The target is the ArnR1-like winged helix-turn-helix domain-containing protein from Nitrososphaera viennensis.

Target sequence: MLMKSFDPDIRVLCRLAEAFSNAISLKKTHLHLASRLRWDLFNKYIEWLCANNYVLTDGNTYCLTSSGKEMFAKCLEFNVYLYGQRRT

Starting minibinder sequence: QSVHDIAPEIAKARLEALLVKEGATTREERYRVLRRVFKMFLKLRKKLQAEKDARDAATGNHN

Structure prediction before any mutation:
């Protein structure tokens, strides 16, 4: 069931995008650390990603779908506009 | 082709022009505009995919 009111933060999505940029698949704990979120909020992000078919999982590892790759690429583009041209 | 009409794709130049039009100069102001545009992008992509799936089903893509 899709959560109607969930509104993900682009900055969180960018942190997840960077984690996925270096790996084909990632463990949930790696994504959790990358997100810098408390566990309960992180799980809402995971539910949202799966519900929208941006990631697939076997329960412990996560990988991007084609639409997930596109969505995360857009997040990284938007991040440039948040921070100008620097990302350090 | 207005940004407010949920354009199918948002070019880099159009996004920067929108930030200027909205008067978004602080990082927080820029974030609010970008968040709105990002949500519109997600809605549009979902709508386009749903329309494509419906079109594929209607054209007999189910042998």
């Amino acid at each position: 069931m899709l959560m109607k009111s969930f509104d993900p933060d682009i900055r969180v999505l960018c942190r997840l995008a960077e984690a996925f940029s270096n790996a084909i698949s990632l463990k949930k704990t790696h994504l959790h650390l990358a997100s810098r979120l408390r566990w309960d909020l992180f799980n809402k992000y995971i539910e949202w990603l799966c519900a929208n078919n941006y990631v697939l999982t076997d329960g412990n590892t996560y990988c991007l779908t084609s639409s997930g790759k596109e969505m995360f690429a857009k997040c990284l583009e938007f991040n440039v506009y948040l921070y100008g041209q620097r990302r350090t | 082709q207005s940004v407010h009409d949920i354009a199918p794709e948002i070019a880099k130049a159009r996004l920067e022009a929108l930030l200027v039009k909205e008067g978004a100069t602080t990082r927080e102001e820029r974030y609010r505009v970008l968040r709105r545009v990002f949500k519109m992008f997600l809605k549009l992509r979902k709508k386009l995919q749903a329309e494509k799936d419906a079109r594929d089903a209607a054209t007999g893509n189910h042998n």

Nothing here is measured in a lab: every structure and every outcome is a computed prediction.

## Mutant 1: K39R

We begin with K39R, in the binder's second helix, and predicted binding is essentially unchanged. One long, positive side chain replaces another, and neither version can be placed reliably on the target, so we have no contacts to compare. We keep the starting design.

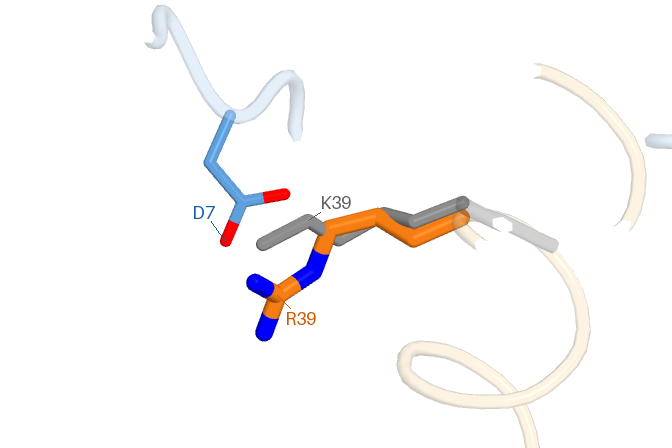
K39R, with the old side chain in gray, the new one in orange and the target's Asp7 in blue. Only one of the repeated predictions is pictured each time, with dashes for its possible hydrogen bonds; the text counts only contacts that most of the models share.

## Mutant 2: P8Y

With P8Y, in the first helix, predicted affinity rises sharply. The binder now has a well-defined position, with its Tyr8 lying against the target's Lys74, Glu77 and Phe78 and hydrogen-bonding to Glu77. The ring probably supplies missing packing surface, and removing proline may also steady the helix. This becomes the best design so far.

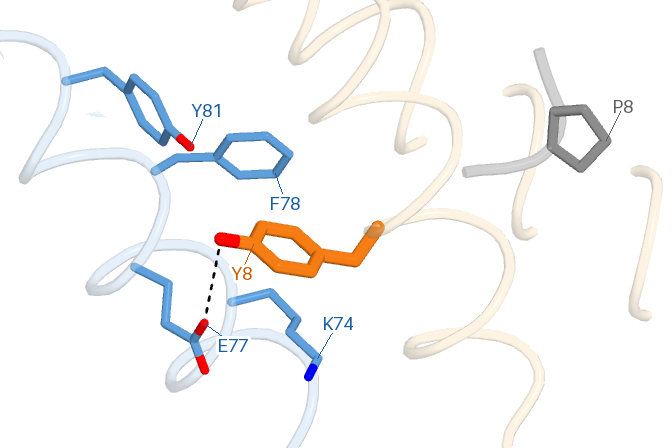
P8Y, with the old binder laid onto the new pose, beside target residues Lys74, Glu77, Phe78 and Tyr81.

## Mutant 3: F38G

Next comes F38G, in the second helix, which is predicted to diminish binding greatly. The binder's Phe38 nestles among the target's Ile10, Leu13, Cys75 and Phe78, whereas glycine only grazes Ile10. Presumably that leaves a hydrophobic pocket empty, and glycine may loosen the helix too. Phenylalanine stays.

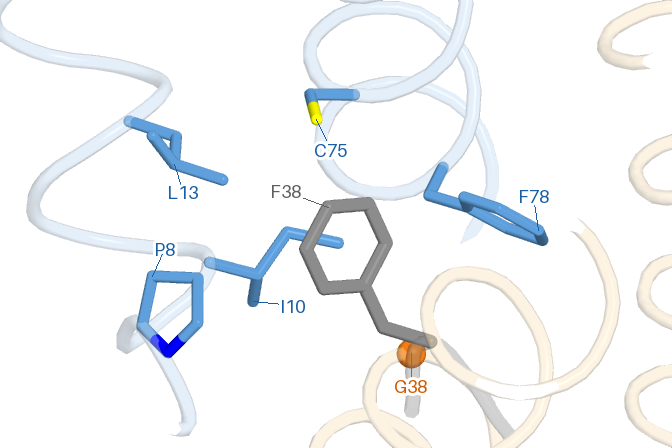
F38G, with target residues Ile10, Leu13, Cys75 and Phe78.

## Mutant 4: S2V and F38L

When S2V is paired with F38L, predicted affinity falls steeply. In the binder's opening loop, valine cannot make Ser2's hydrogen bond to the target's Glu70. Leu38 is still hydrophobic, but of the target's pocket it reaches only Ile10. Either loss could matter, and neither substitution is kept.

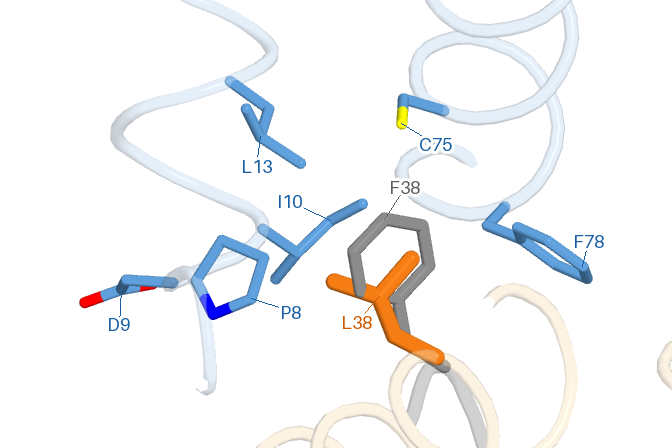
F38L, shown with the target's Ile10, Leu13, Cys75 and Phe78.

## Mutant 5: Y8H and Y31K

Y8H and Y31K replace a tyrosine in each helix, and predicted binding is greatly reduced. The binder's placement becomes uncertain again. Its Tyr8 had covered the target's Lys74, Glu77 and Phe78, while its Tyr31 had hydrogen-bonded to the target's Asp9 and leaned on Arg11 and Leu82. Both rings may be anchors, though we cannot separate their effects. Both stay.

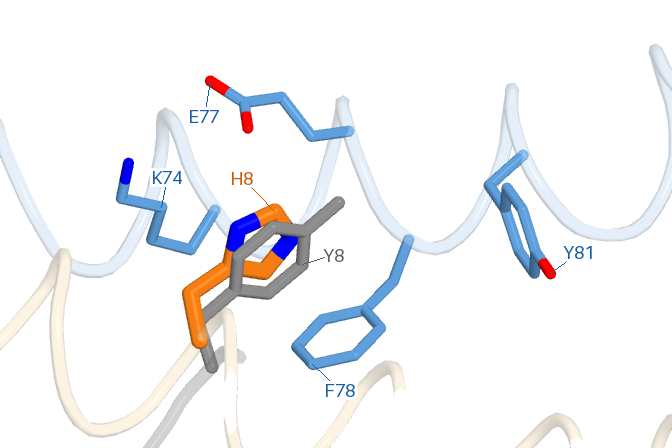
Y8H, with target residues Lys74, Glu77, Phe78 and Tyr81.

## Mutant 6: F38L and L42A

Here F38L comes with L42A, and predicted affinity falls far below that of the best design so far. No dependable arrangement of the complex emerges. The binder's Leu42, a turn along from Phe38, had rested on the target's Pro8 and Trp48, so shrinking both likely removes too much hydrophobic surface. We drop the pair.

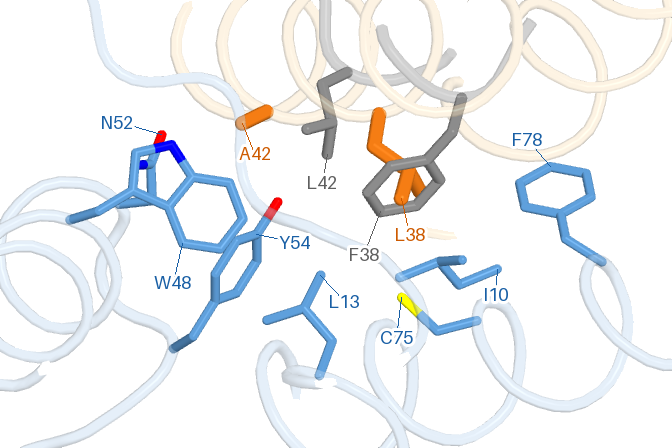
F38L and L42A, with target residues including Ile10, Leu13, Trp48 and Phe78.

## Mutant 7: L15V and R45M

L15V and R45M together are predicted to diminish binding. In the first helix, valine still meets the target's Phe78 and Tyr81, as leucine did. In the second, methionine stays against the target's Tyr54 but lacks arginine's hydrogen bond to it. The binder's Tyr31 also slips off the target's Leu82. These contacts do not settle the cause, and we keep neither substitution.

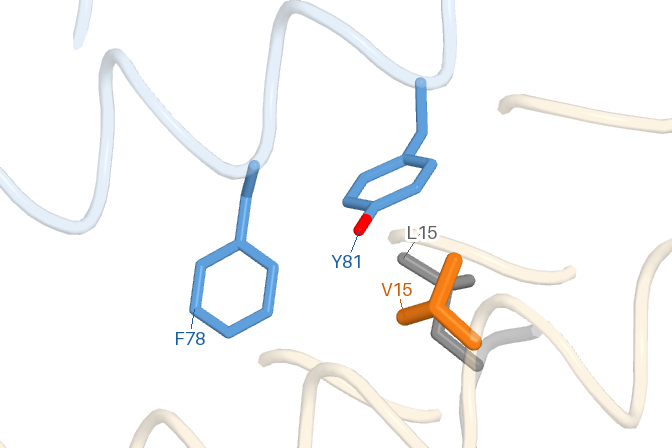
L15V, beside the target's Phe78 and Tyr81.

## Mutant 8: L19I

L19I leaves predicted binding about the same. Leu19, in the binder's first helix, sits against the target's Tyr81, which isoleucine merely brushes. That contact seems to contribute little, and the best design so far stands.

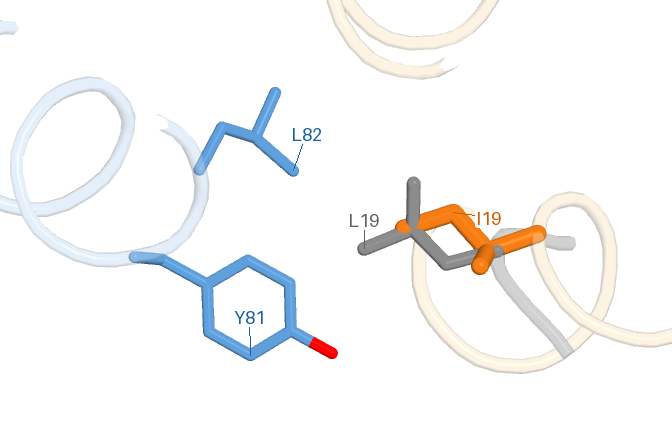
L19I, with target residues Tyr81 and Leu82.

## Mutant 9: H4F

Now take H4F, early in the first helix: predicted binding is improved. Histidine touched the target's Ser67, Glu70 and Met71, and phenylalanine keeps those neighbours while adding Tyr54. A nonpolar ring plausibly suits the methionine and tyrosine there better. The gain comes even though the binder's Asp5 now lies near the target's Glu70, another negative charge. We carry H4F forward with P8Y.

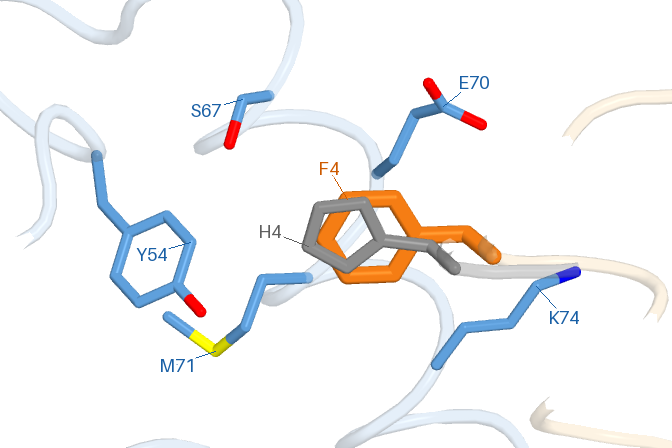
H4F, among target residues Tyr54, Ser67, Glu70, Met71 and Lys74.

## Mutant 10: F41S

Predicted affinity falls sharply with F41S. From the binder's second helix, Phe41 presses on the target's Lys74 and Phe78, while serine finds no lasting partner. The binder's Tyr8 and Ala11 also lose their packing against the target's Glu77 and Phe78, respectively, which suggests that this ring helps seat both helices. We retain it.

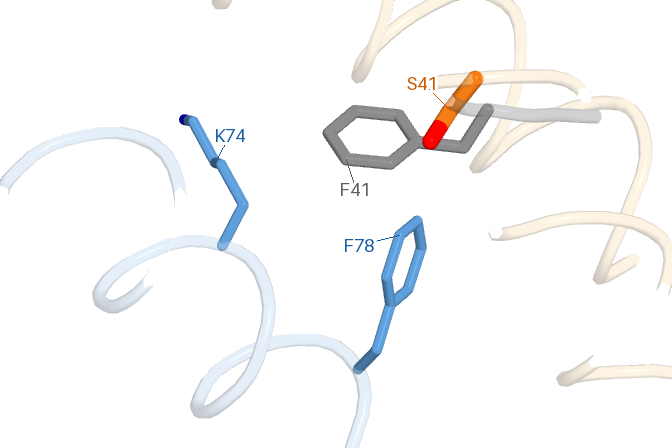
F41S, with the target's Lys74 and Phe78.

## Mutant 11: F4N and K12S

With F4N and K12S, both in the first helix, predicted binding is reduced. The binder's Asn4 touches the target's Glu70 and Lys74 but gives up Tyr54, Ser67 and Met71, and its Ser2 loses the hydrogen bond to Glu70. Position 12 only skims the target with either residue. The missing ring is a plausible cause, though it is not tested alone. Neither substitution goes forward.

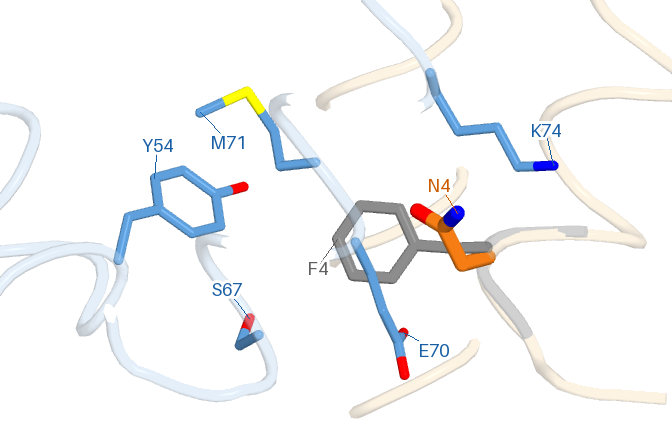
F4N, with target residues Tyr54, Ser67, Glu70, Met71 and Lys74.

## Mutant 12: R45E and T59S

R45E and T59S, both in the second helix, are predicted to boost binding. The binder loses Arg45's hydrogen bond to the target's Tyr54, and neither Glu45 nor either residue at position 59 holds a steady contact. However, the binder's Lys46 now lies against the target's Asn52 and hydrogen-bonds to its backbone. The benefit may therefore be indirect, and we cannot assign it to one substitution. Both join the best design so far.

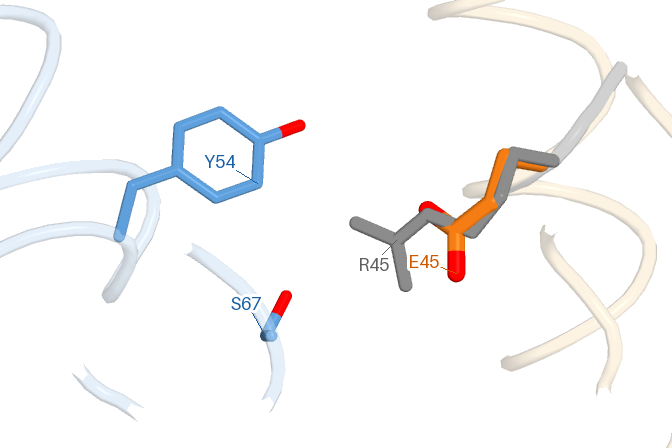
R45E, shown with the target's Tyr54 and Ser67.

## Mutant 13: R35S

After R35S, predicted affinity holds roughly level. Arg35, in the binder's second helix, had formed a salt bridge and a backbone hydrogen bond with Asp7 in a target loop, and touched Asp9. Serine does none of this, but the binder's Lys39 takes up a salt bridge to Asp7, perhaps compensating. We stay with arginine.

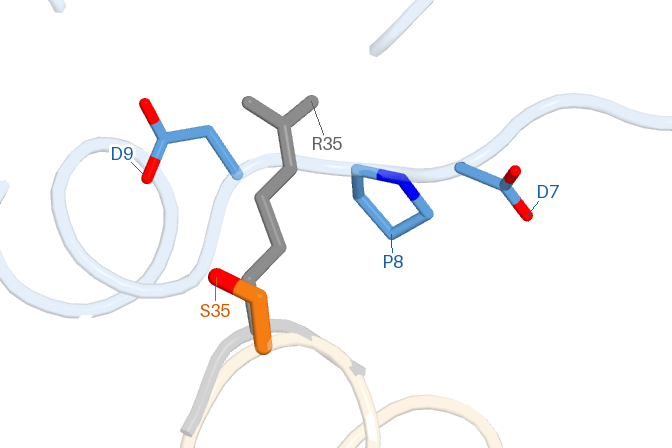
R35S, with target residues Asp7, Pro8 and Asp9.

## Mutant 14: E16W

For E16W, in the first helix, predicted binding is practically unchanged. The binder's Glu16 rests on the target's Tyr81 and hydrogen-bonds to it, while tryptophan, for all its bulk, hardly reaches it. Elsewhere, the binder's Tyr31 gains packing against the target's Asp9. The lost bond appears dispensable, but the substitution is not adopted.

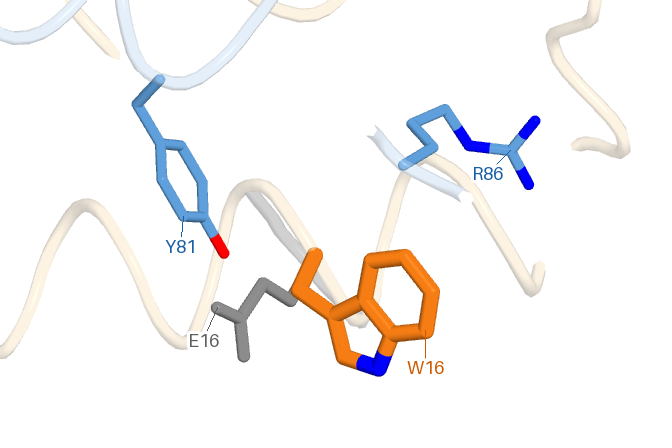
E16W, with the target's Tyr81 and Arg86.

## Mutant 15: R35H and F38W

Combine R35H with F38W, and predicted affinity falls a long way. The binder's His35 hydrogen-bonds to the target's Asp7, and its Lys39 takes over the salt bridge. Tryptophan keeps all of phenylalanine's partners and adds the target's Met71 and Lys74, so the contacts alone do not explain the drop. Since losing Arg35 was tolerated earlier, the larger ring may fit poorly, though histidine could contribute. We discard both.

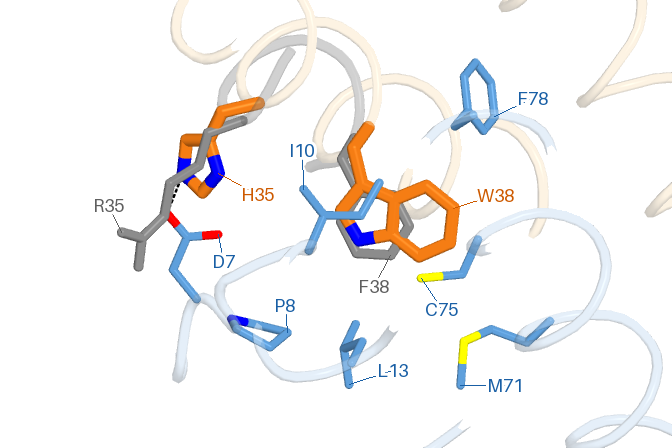
F38W and R35H, with target residues including Asp7, Ile10, Leu13, Met71 and Phe78.

## Mutant 16: F4V and Y31H

Predicted binding is reduced by F4V with Y31H. The binder's Val4 still meets the target's Glu70 and Lys74 but no longer Ser67 or Met71. Its His31 keeps the hydrogen bond to the target's Asp9, adds one to Arg11 and trades Ile10 for Leu82. The binder's Ser2 and Lys46 also lose hydrogen bonds. Less nonpolar coverage at either substituted site could be responsible, and we keep neither change.

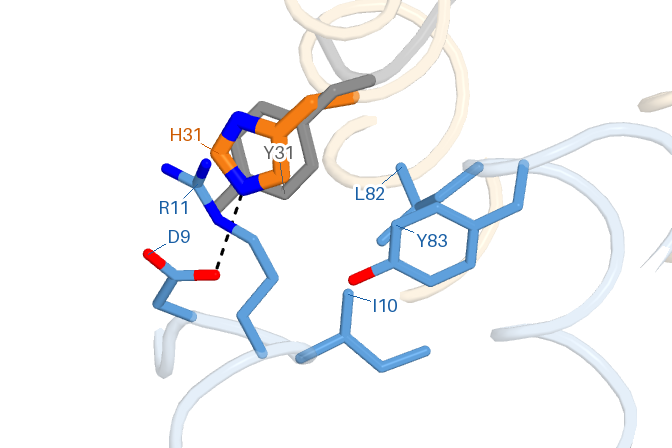
Y31H, with target residues Asp9, Ile10, Arg11 and Leu82.

## What this target wants

The best design overall carries H4F, P8Y, R45E and T59S, and its predicted binding is greatly improved over the start.

Final sequence: QSVFDIAYEIAKARLEALLVKEGATTREERYRVLRRVFKMFLKLEKKLQAEKDARDAASGNHN

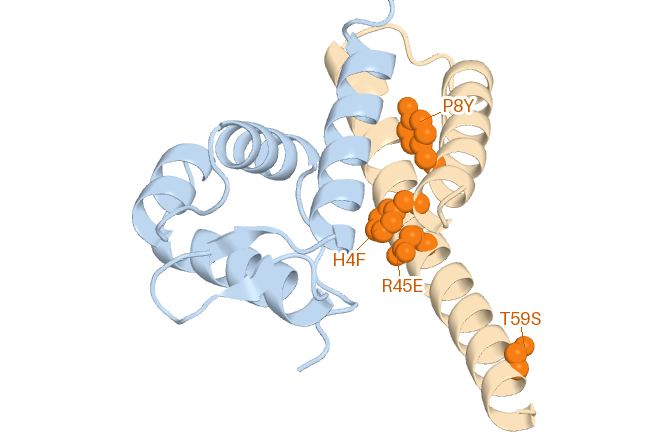
The whole final complex, with the target in pale blue, the binder in pale orange and the side chains that differ from the start as orange spheres.

So what do the predictions favor? Chiefly, they favor aromatic side chains on both binder helices. The first offers Phe4 to the surface around the target's Met71, and Tyr8 to its Lys74, Glu77 and Phe78. The second sets Phe41 against the target's Lys74 and Phe78, and fits Phe38 among its Ile10, Leu13, Cys75 and Phe78. The binder's Tyr31 and Leu42 also look worth keeping, although they are changed only in pairs.

Polar contacts seem more flexible. The target's Asp7 accepts a positive partner from binder position 35 or 39, and the favored design reaches the target's Asn52 through its own Lys46. The predictions argue against stripping the ring from binder position 38 or 41. Less directly, they also disfavor a small side chain at position 4, and leucine or tryptophan at 38, where fit appears to matter more than extra contact.